One aromatic side chain stands out at this site on methylated-DNA–protein-cysteine methyltransferase, a DNA-repair enzyme: a phenylalanine with small, polar and positively charged neighbors.

Target sequence: MVLYKQIYHSPLGDLSLVANNQGLIGVWFLNQKYFEQGLEGETVIEQANTILDQAKQWLDTYFAGENPNMVKFPLNPRGTAFQKRVWQALSEIPWGQTRAYGDIAQKINCPSARAIGGSVSRNPLSIIIPCHRVLGAAGQMTGYAAGIDKKMWLLEHEGFKVDK

Starting minibinder, 70 residues: DREERRRRKRVFERFLDRLKDIDDALYDKIVELFVNNPDLLGEAMGGYSEEDFDKMSDEELAAYARRLLQ

That residue is Phe82. Near it are Thr80 and Arg85, the loop Asn109-Cys110-Pro111-Ser112, and a helical stretch with Arg114, Ala115, Gly118 and Arg122. The interfaces are model-generated and the binding effects are predicted from them; nothing here is measured. Each mutant is compared with the parent sequence, meaning the best design so far. The starting design has no reliably placed interface, so its contacts can't be read.

## E13D with V35E

E13D is on binder helix 1 and V35E on helix 2. For the mutant carrying both, the association with the target is predicted to be disfavored relative to the parent sequence, which stays. E13D shortens an acid; V35E puts a charge where a nonpolar side chain was. Neither interface is placed reliably, so the contacts don't explain the result.

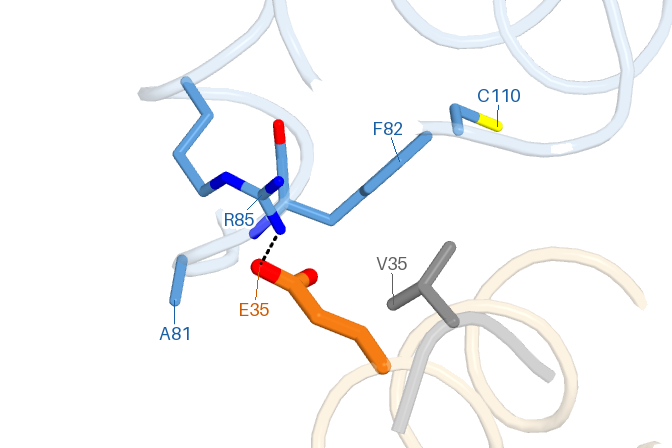
V35E with the old side chain in gray, the new one in orange, and target residues Ala81, Phe82, Arg85 and Cys110 in blue. The close-ups each come from a single predicted structure, whose polar contacts are dashed; only those that persist from model to model count as bonds in the text.

## D1S with D24M

D1S is in the N-terminal loop and D24M on helix 2. On this prediction, the pair would make binding stronger, and the mutant becomes the parent. Met24 now rests against the target's Arg122, while Ser1 has no lasting contact. A flexible, nonpolar methionine can probably lie along the carbon chain of an arginine, but the two substitutions aren't separated.

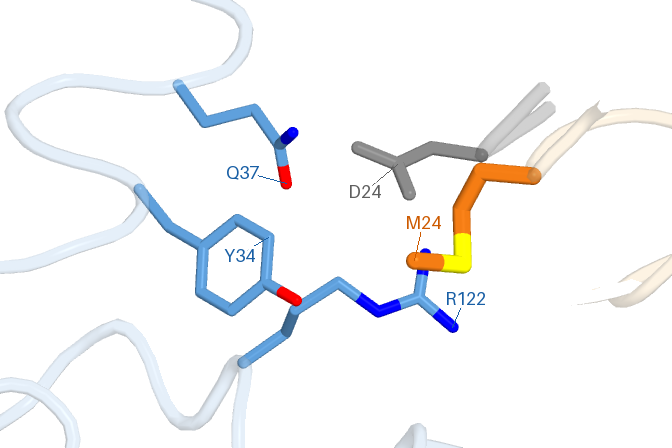
D24M beside target residues Tyr34, Gln37 and Arg122.

## V35I

This helix 2 substitution adds one carbon to a nonpolar side chain. Per the model, V35I probably lowers affinity for the target, so the parent stays. Val35 touches Phe82 in the parent; the mutant's interface isn't placed with confidence. The larger side chain may not fit this particular arrangement, though the contacts can't confirm that.

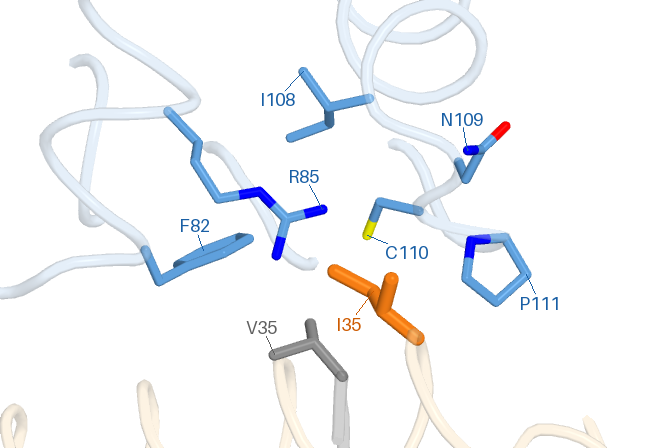
V35I near target residues Phe82, Arg85, Ile108, Asn109, Cys110 and Pro111.

## D17Q with E32D

D17Q is on helix 1 and E32D on helix 2. For the mutant carrying both, the association with the target is predicted to be strongly disfavored relative to the parent sequence, which is kept. In the parent, Asp17 forms a salt bridge with Arg114, and Glu32 hydrogen-bonds to Thr80 and to the backbone of Phe82. None of this is reliably retained. Glutamine has no charge to pair with Arg114, a likely part of the loss.

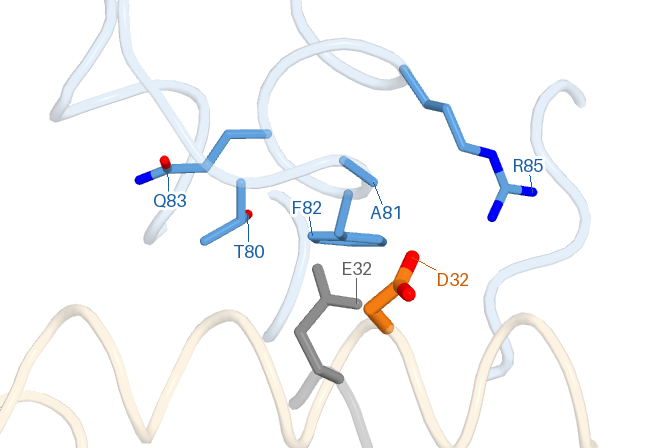
E32D near target residues Thr80, Ala81, Phe82, Gln83 and Arg85.

## Y27D with E32D

Both substitutions are on helix 2. On this prediction, they would make binding much weaker, and the parent is unchanged. Tyr27 lies against Gly118 and hydrogen-bonds to its backbone; Glu32 has the contacts with Thr80 and Phe82 described above. The mutant shows no dependable contacts at either position. Aspartate lacks tyrosine's broad aromatic surface, which may matter here, but E32D could equally contribute.

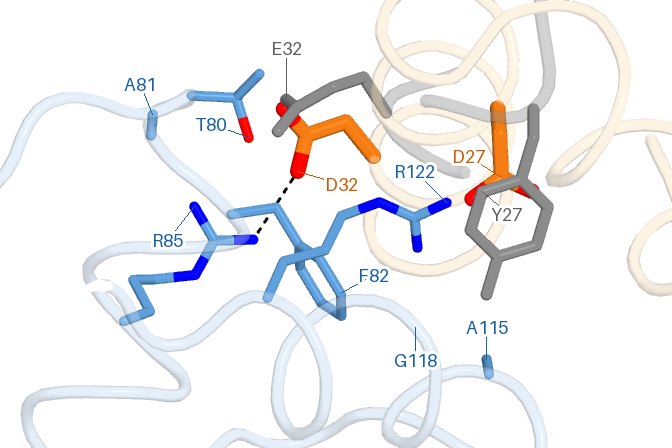
Y27D and E32D near target residues Thr80, Phe82, Arg85, Ala115, Gly118 and Arg122.

## V31L with E32T

These are neighbors on helix 2. Per the model, the pair probably lowers affinity for the target, and the parent stays. Val31 touches Phe82 in the parent, next to Glu32's hydrogen bonds; neither set of contacts is confidently seen in the mutant. Threonine is shorter than glutamate and uncharged, so it probably can't replace it, but the effect of V31L remains unknown.

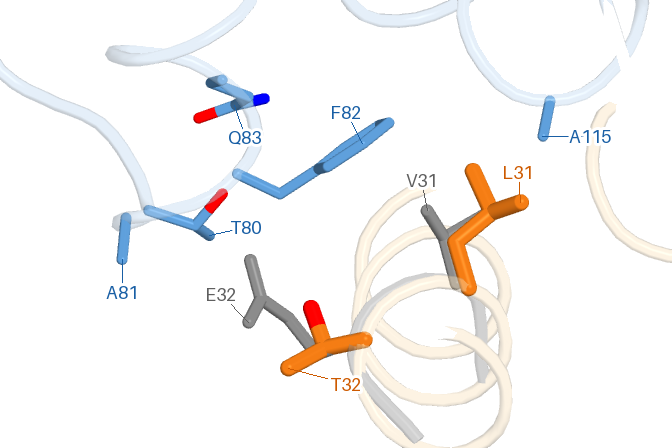
V31L and E32T, laid onto the parent's pose, near target residues Thr80, Phe82 and Ala115.

## E13D with M24Y

E13D is on helix 1 and M24Y on helix 2. For the mutant carrying both, the association with the target is predicted to be strongly disfavored relative to the parent sequence, which remains. Glu13 hydrogen-bonds to Ser112 and touches Arg114, while Met24 covers part of Arg122. Both contacts drop out of confident view. Tyrosine is bulkier and more rigid than methionine, a possible reason, though the pair doesn't isolate it.

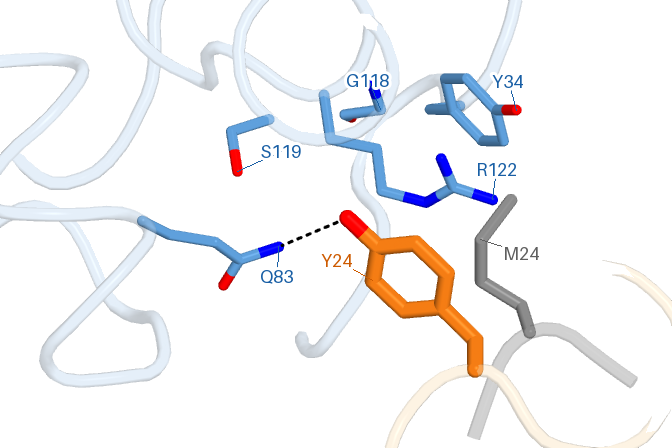
M24Y near target residues Tyr34, Gln83, Gly118, Ser119 and Arg122.

## Y27H with P38R

Y27H is on helix 2 and P38R on helix 3. On this prediction, the pair would make binding stronger, and the mutant becomes the parent. The pose shifts. Tyr27's contacts with Gly118 give way to a faint touch of His27 on Ala115, while Arg38 reaches Pro111, where Pro38 had no lasting contact. Elsewhere, Met24 gains Gly118, Glu13 settles against Ser112, and Asp28 trades its salt bridge with Arg122 for a hydrogen bond to Thr80. Lys9 and Glu32 each lose a hydrogen bond. Arginine's length probably helps it reach the loop, but the gain belongs to the pair.

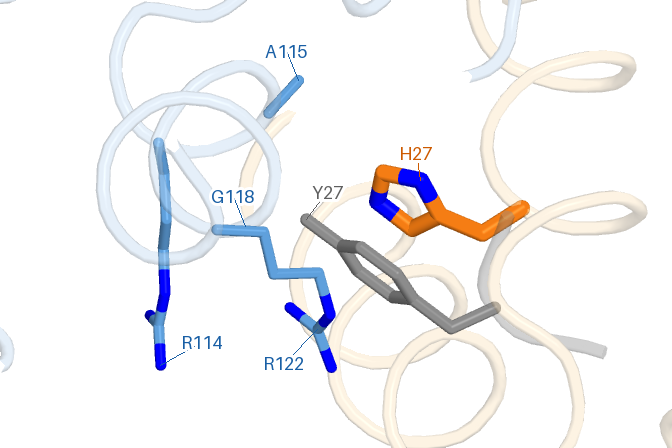
Y27H near target residues Arg114, Ala115, Gly118 and Arg122.

## E13D with L61V

E13D is on helix 1 and L61V on helix 5. Per the model, the pair probably does not alter affinity for the target, and the parent stays. Asp13 keeps the hydrogen bond to Ser112 and the contact with Arg114, losing only some contact with Ser112. Position 61 has no lasting contact before or after. Aspartate keeps glutamate's negative charge beside an arginine, which probably explains why so little changes.

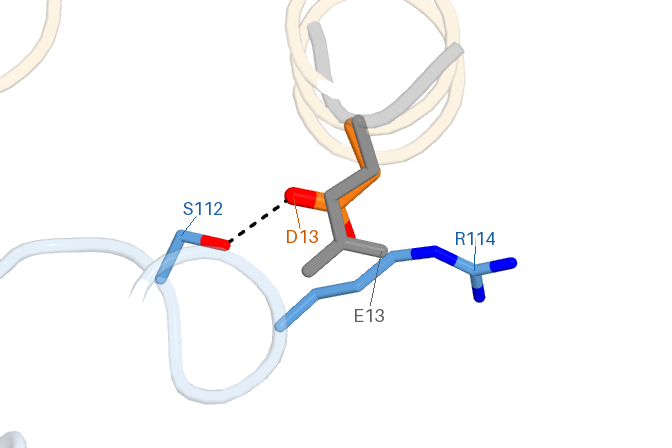
E13D near target residues Ser112 and Arg114.

## E13D with M24Q

E13D returns, now with M24Q on helix 2. For this mutant, the association with the target is predicted to be strongly disfavored relative to the parent sequence, which is kept. Met24 lies against Gly118 and Arg122 in the parent; the mutant has no trustworthy interface. E13D made little difference alongside L61V, so suspicion falls on M24Q. Glutamine is about as long as methionine but polar, so nonpolar character may be what counts.

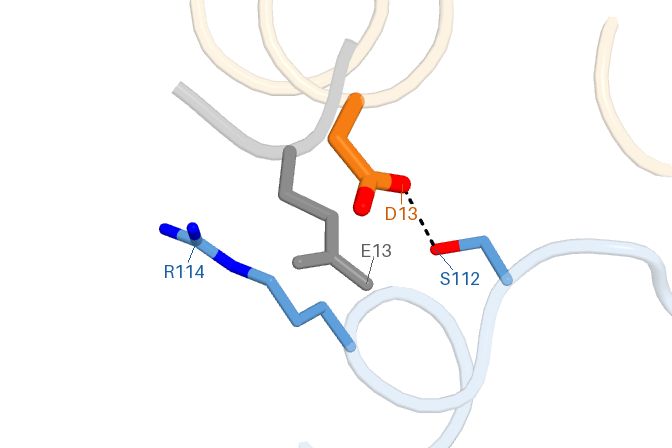
E13D near target residues Ser112 and Arg114.

## M24N with D28N

Both are on helix 2. On this prediction, they would make binding much weaker, and the parent stays. Besides Met24's contacts, the parent has Asp28 hydrogen-bonded to Thr80 and resting against Phe82. Neither position is confidently placed in the mutant. Asparagine is shorter and more polar than methionine, a plausible cause, but D28N also removes a charge and isn't tested alone.

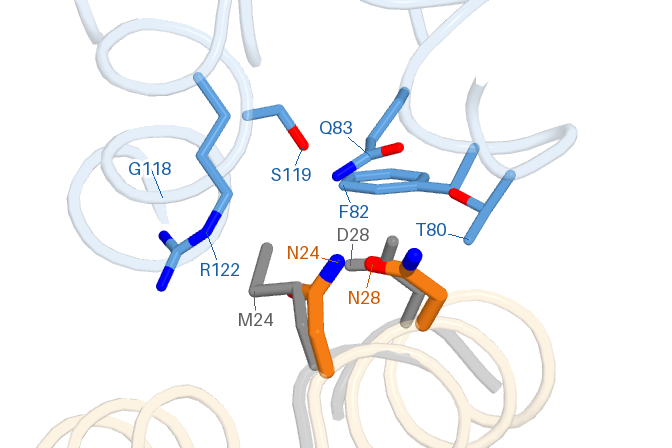
M24N and D28N, laid onto the parent's pose, near target residues Thr80, Phe82, Gly118 and Arg122.

## V35I again

The same helix 2 substitution is now made in the shifted pose. Per the model, V35I probably boosts affinity for the target, and the mutant becomes the parent. Val35 touches Asn109, Cys110 and Pro111; Ile35 keeps the first two and exchanges Pro111 for Phe82. The added nonpolar surface probably suits the phenylalanine. As a single substitution, it takes the credit, in this context only.

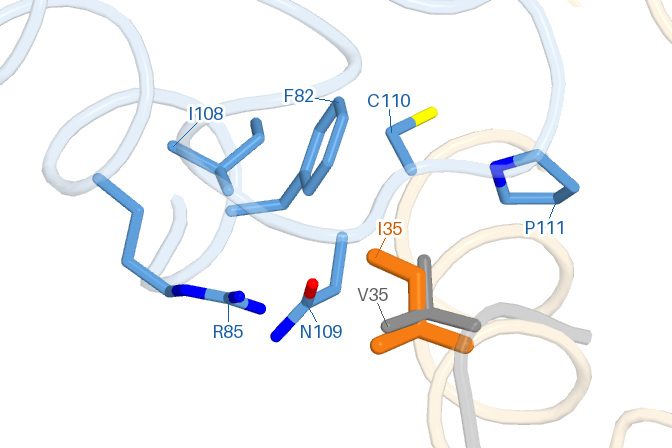
V35I near target residues Phe82, Asn109, Cys110 and Pro111.

## I35K with R38K

I35K is on helix 2 and R38K on helix 3. For the mutant carrying both, the association with the target is predicted to be strongly disfavored relative to the parent sequence, which stays. Ile35 covers Phe82, Asn109 and Cys110, while Arg38 touches Pro111 and hydrogen-bonds to the backbone of Asn109. Neither is seen reliably afterwards. Lysine puts a charge where Ile35 offered nonpolar surface, a likely problem; R38K at least keeps its charge.

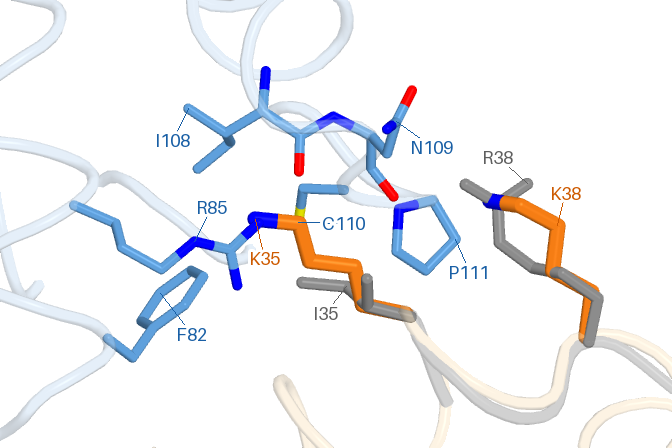
I35K and R38K, laid onto the parent's pose, near target residues Phe82, Asn109, Cys110 and Pro111.

## A25N

This helix 2 substitution replaces a small nonpolar side chain with a polar one. On this prediction, A25N would make binding no different, and the parent stays. Both residues only graze Thr80, so there is probably little here to gain or lose.

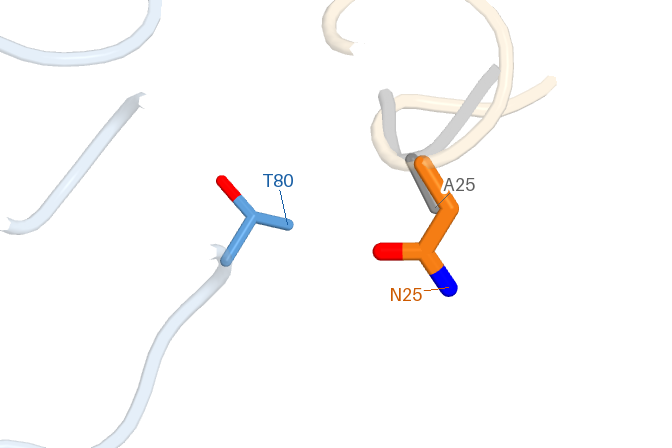
A25N beside target residue Thr80.

## E13D with L33Y

E13D is on helix 1 and L33Y on helix 2. Per the model, the pair probably boosts affinity for the target, and the mutant becomes the parent. Asp13 keeps its contacts with Ser112 and Arg114, while position 33 has no lasting contact before or after. Ile35 gains contact with Arg85 and a hydrogen bond from its own backbone to Asn109; Leu16 loses Ala115, and Glu32 loses Phe82. The contacts don't show which substitution helps.

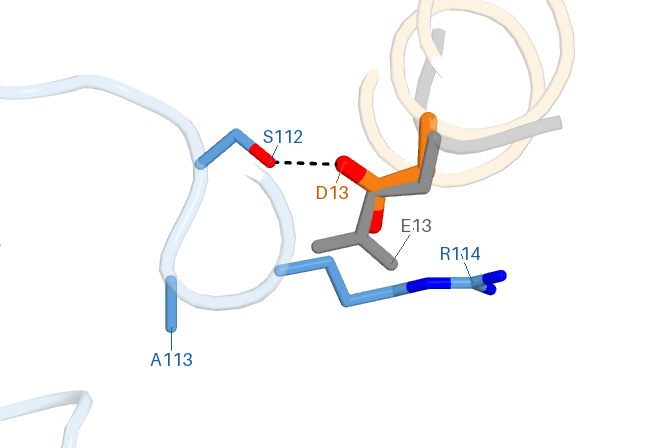
E13D near target residues Ser112, Ala113 and Arg114.

## E32Y with I35H

Both are on helix 2. For the mutant carrying them, the association with the target is predicted to be strongly disfavored relative to the parent sequence, which is kept. Glu32 now forms a salt bridge with Arg85, and Ile35 touches Phe82, Arg85, Asn109 and Cys110. The mutant's interface can't be placed with confidence. Tyrosine can't supply the charge that pairs with Arg85, a likely factor, though I35H changes a central nonpolar contact too.

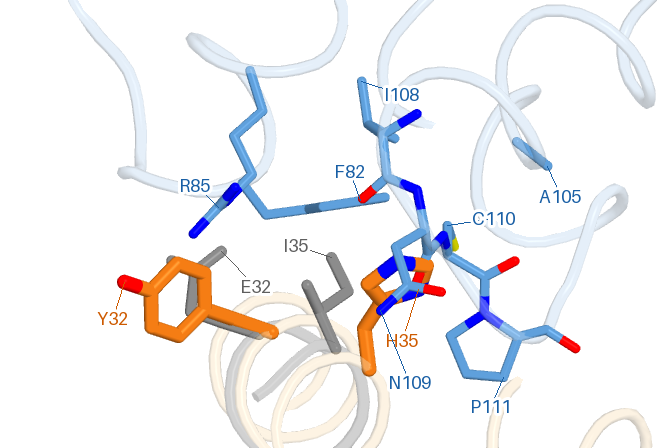
E32Y and I35H, laid onto the parent's pose, near target residues Phe82, Arg85, Asn109 and Cys110.

## The best design and what the site wants

The overall best is the E13D and L33Y mutant, which also carries D1S, D24M, Y27H, P38R and V35I. It is predicted to bind far better than the starting design, with a confidently placed interface.

Final sequence: SREERRRRKRVFDRFLDRLKDIDMALHDKIVEYFINNRDLLGEAMGGYSEEDFDKMSDEELAAYARRLLQ

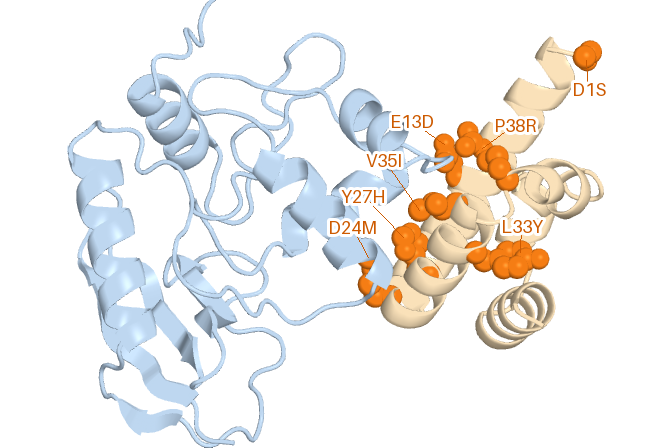
The whole final complex, with the target in pale blue, the binder in pale orange, and side chains that differ from the start as orange spheres.

The predictions favor a nonpolar center ringed by acids. Position 35 wants isoleucine against Phe82 and the Asn109-Cys110 loop, though only in the shifted pose; the mutants with glutamate, lysine or histidine there all fare worse, each with a second substitution. Position 24 wants methionine over Gly118 and Arg122, since pairs bringing in tyrosine, glutamine or asparagine do much worse. Val31, Phe12 and Leu41 add nonpolar contacts, the last two untested.

The target's arginines favor acids: Asp17 for Arg114 and Glu32 for Arg85. Every change at 32, even to aspartate, comes in a losing pair. Position 13 tolerates either acid, and Asp28 serves Thr80 and Phe82. At position 38, arginine suits Asn109 and Pro111; lysine is tried only beside I35K. Position 27 accepts histidine alongside P38R, while aspartate appears only in a losing pair.

What to avoid, on these predictions, is polar or charged side chains at 24 and 35, and loss of the acids at 17 and 32. Most of these lessons rest on paired substitutions, so they are best retested one at a time.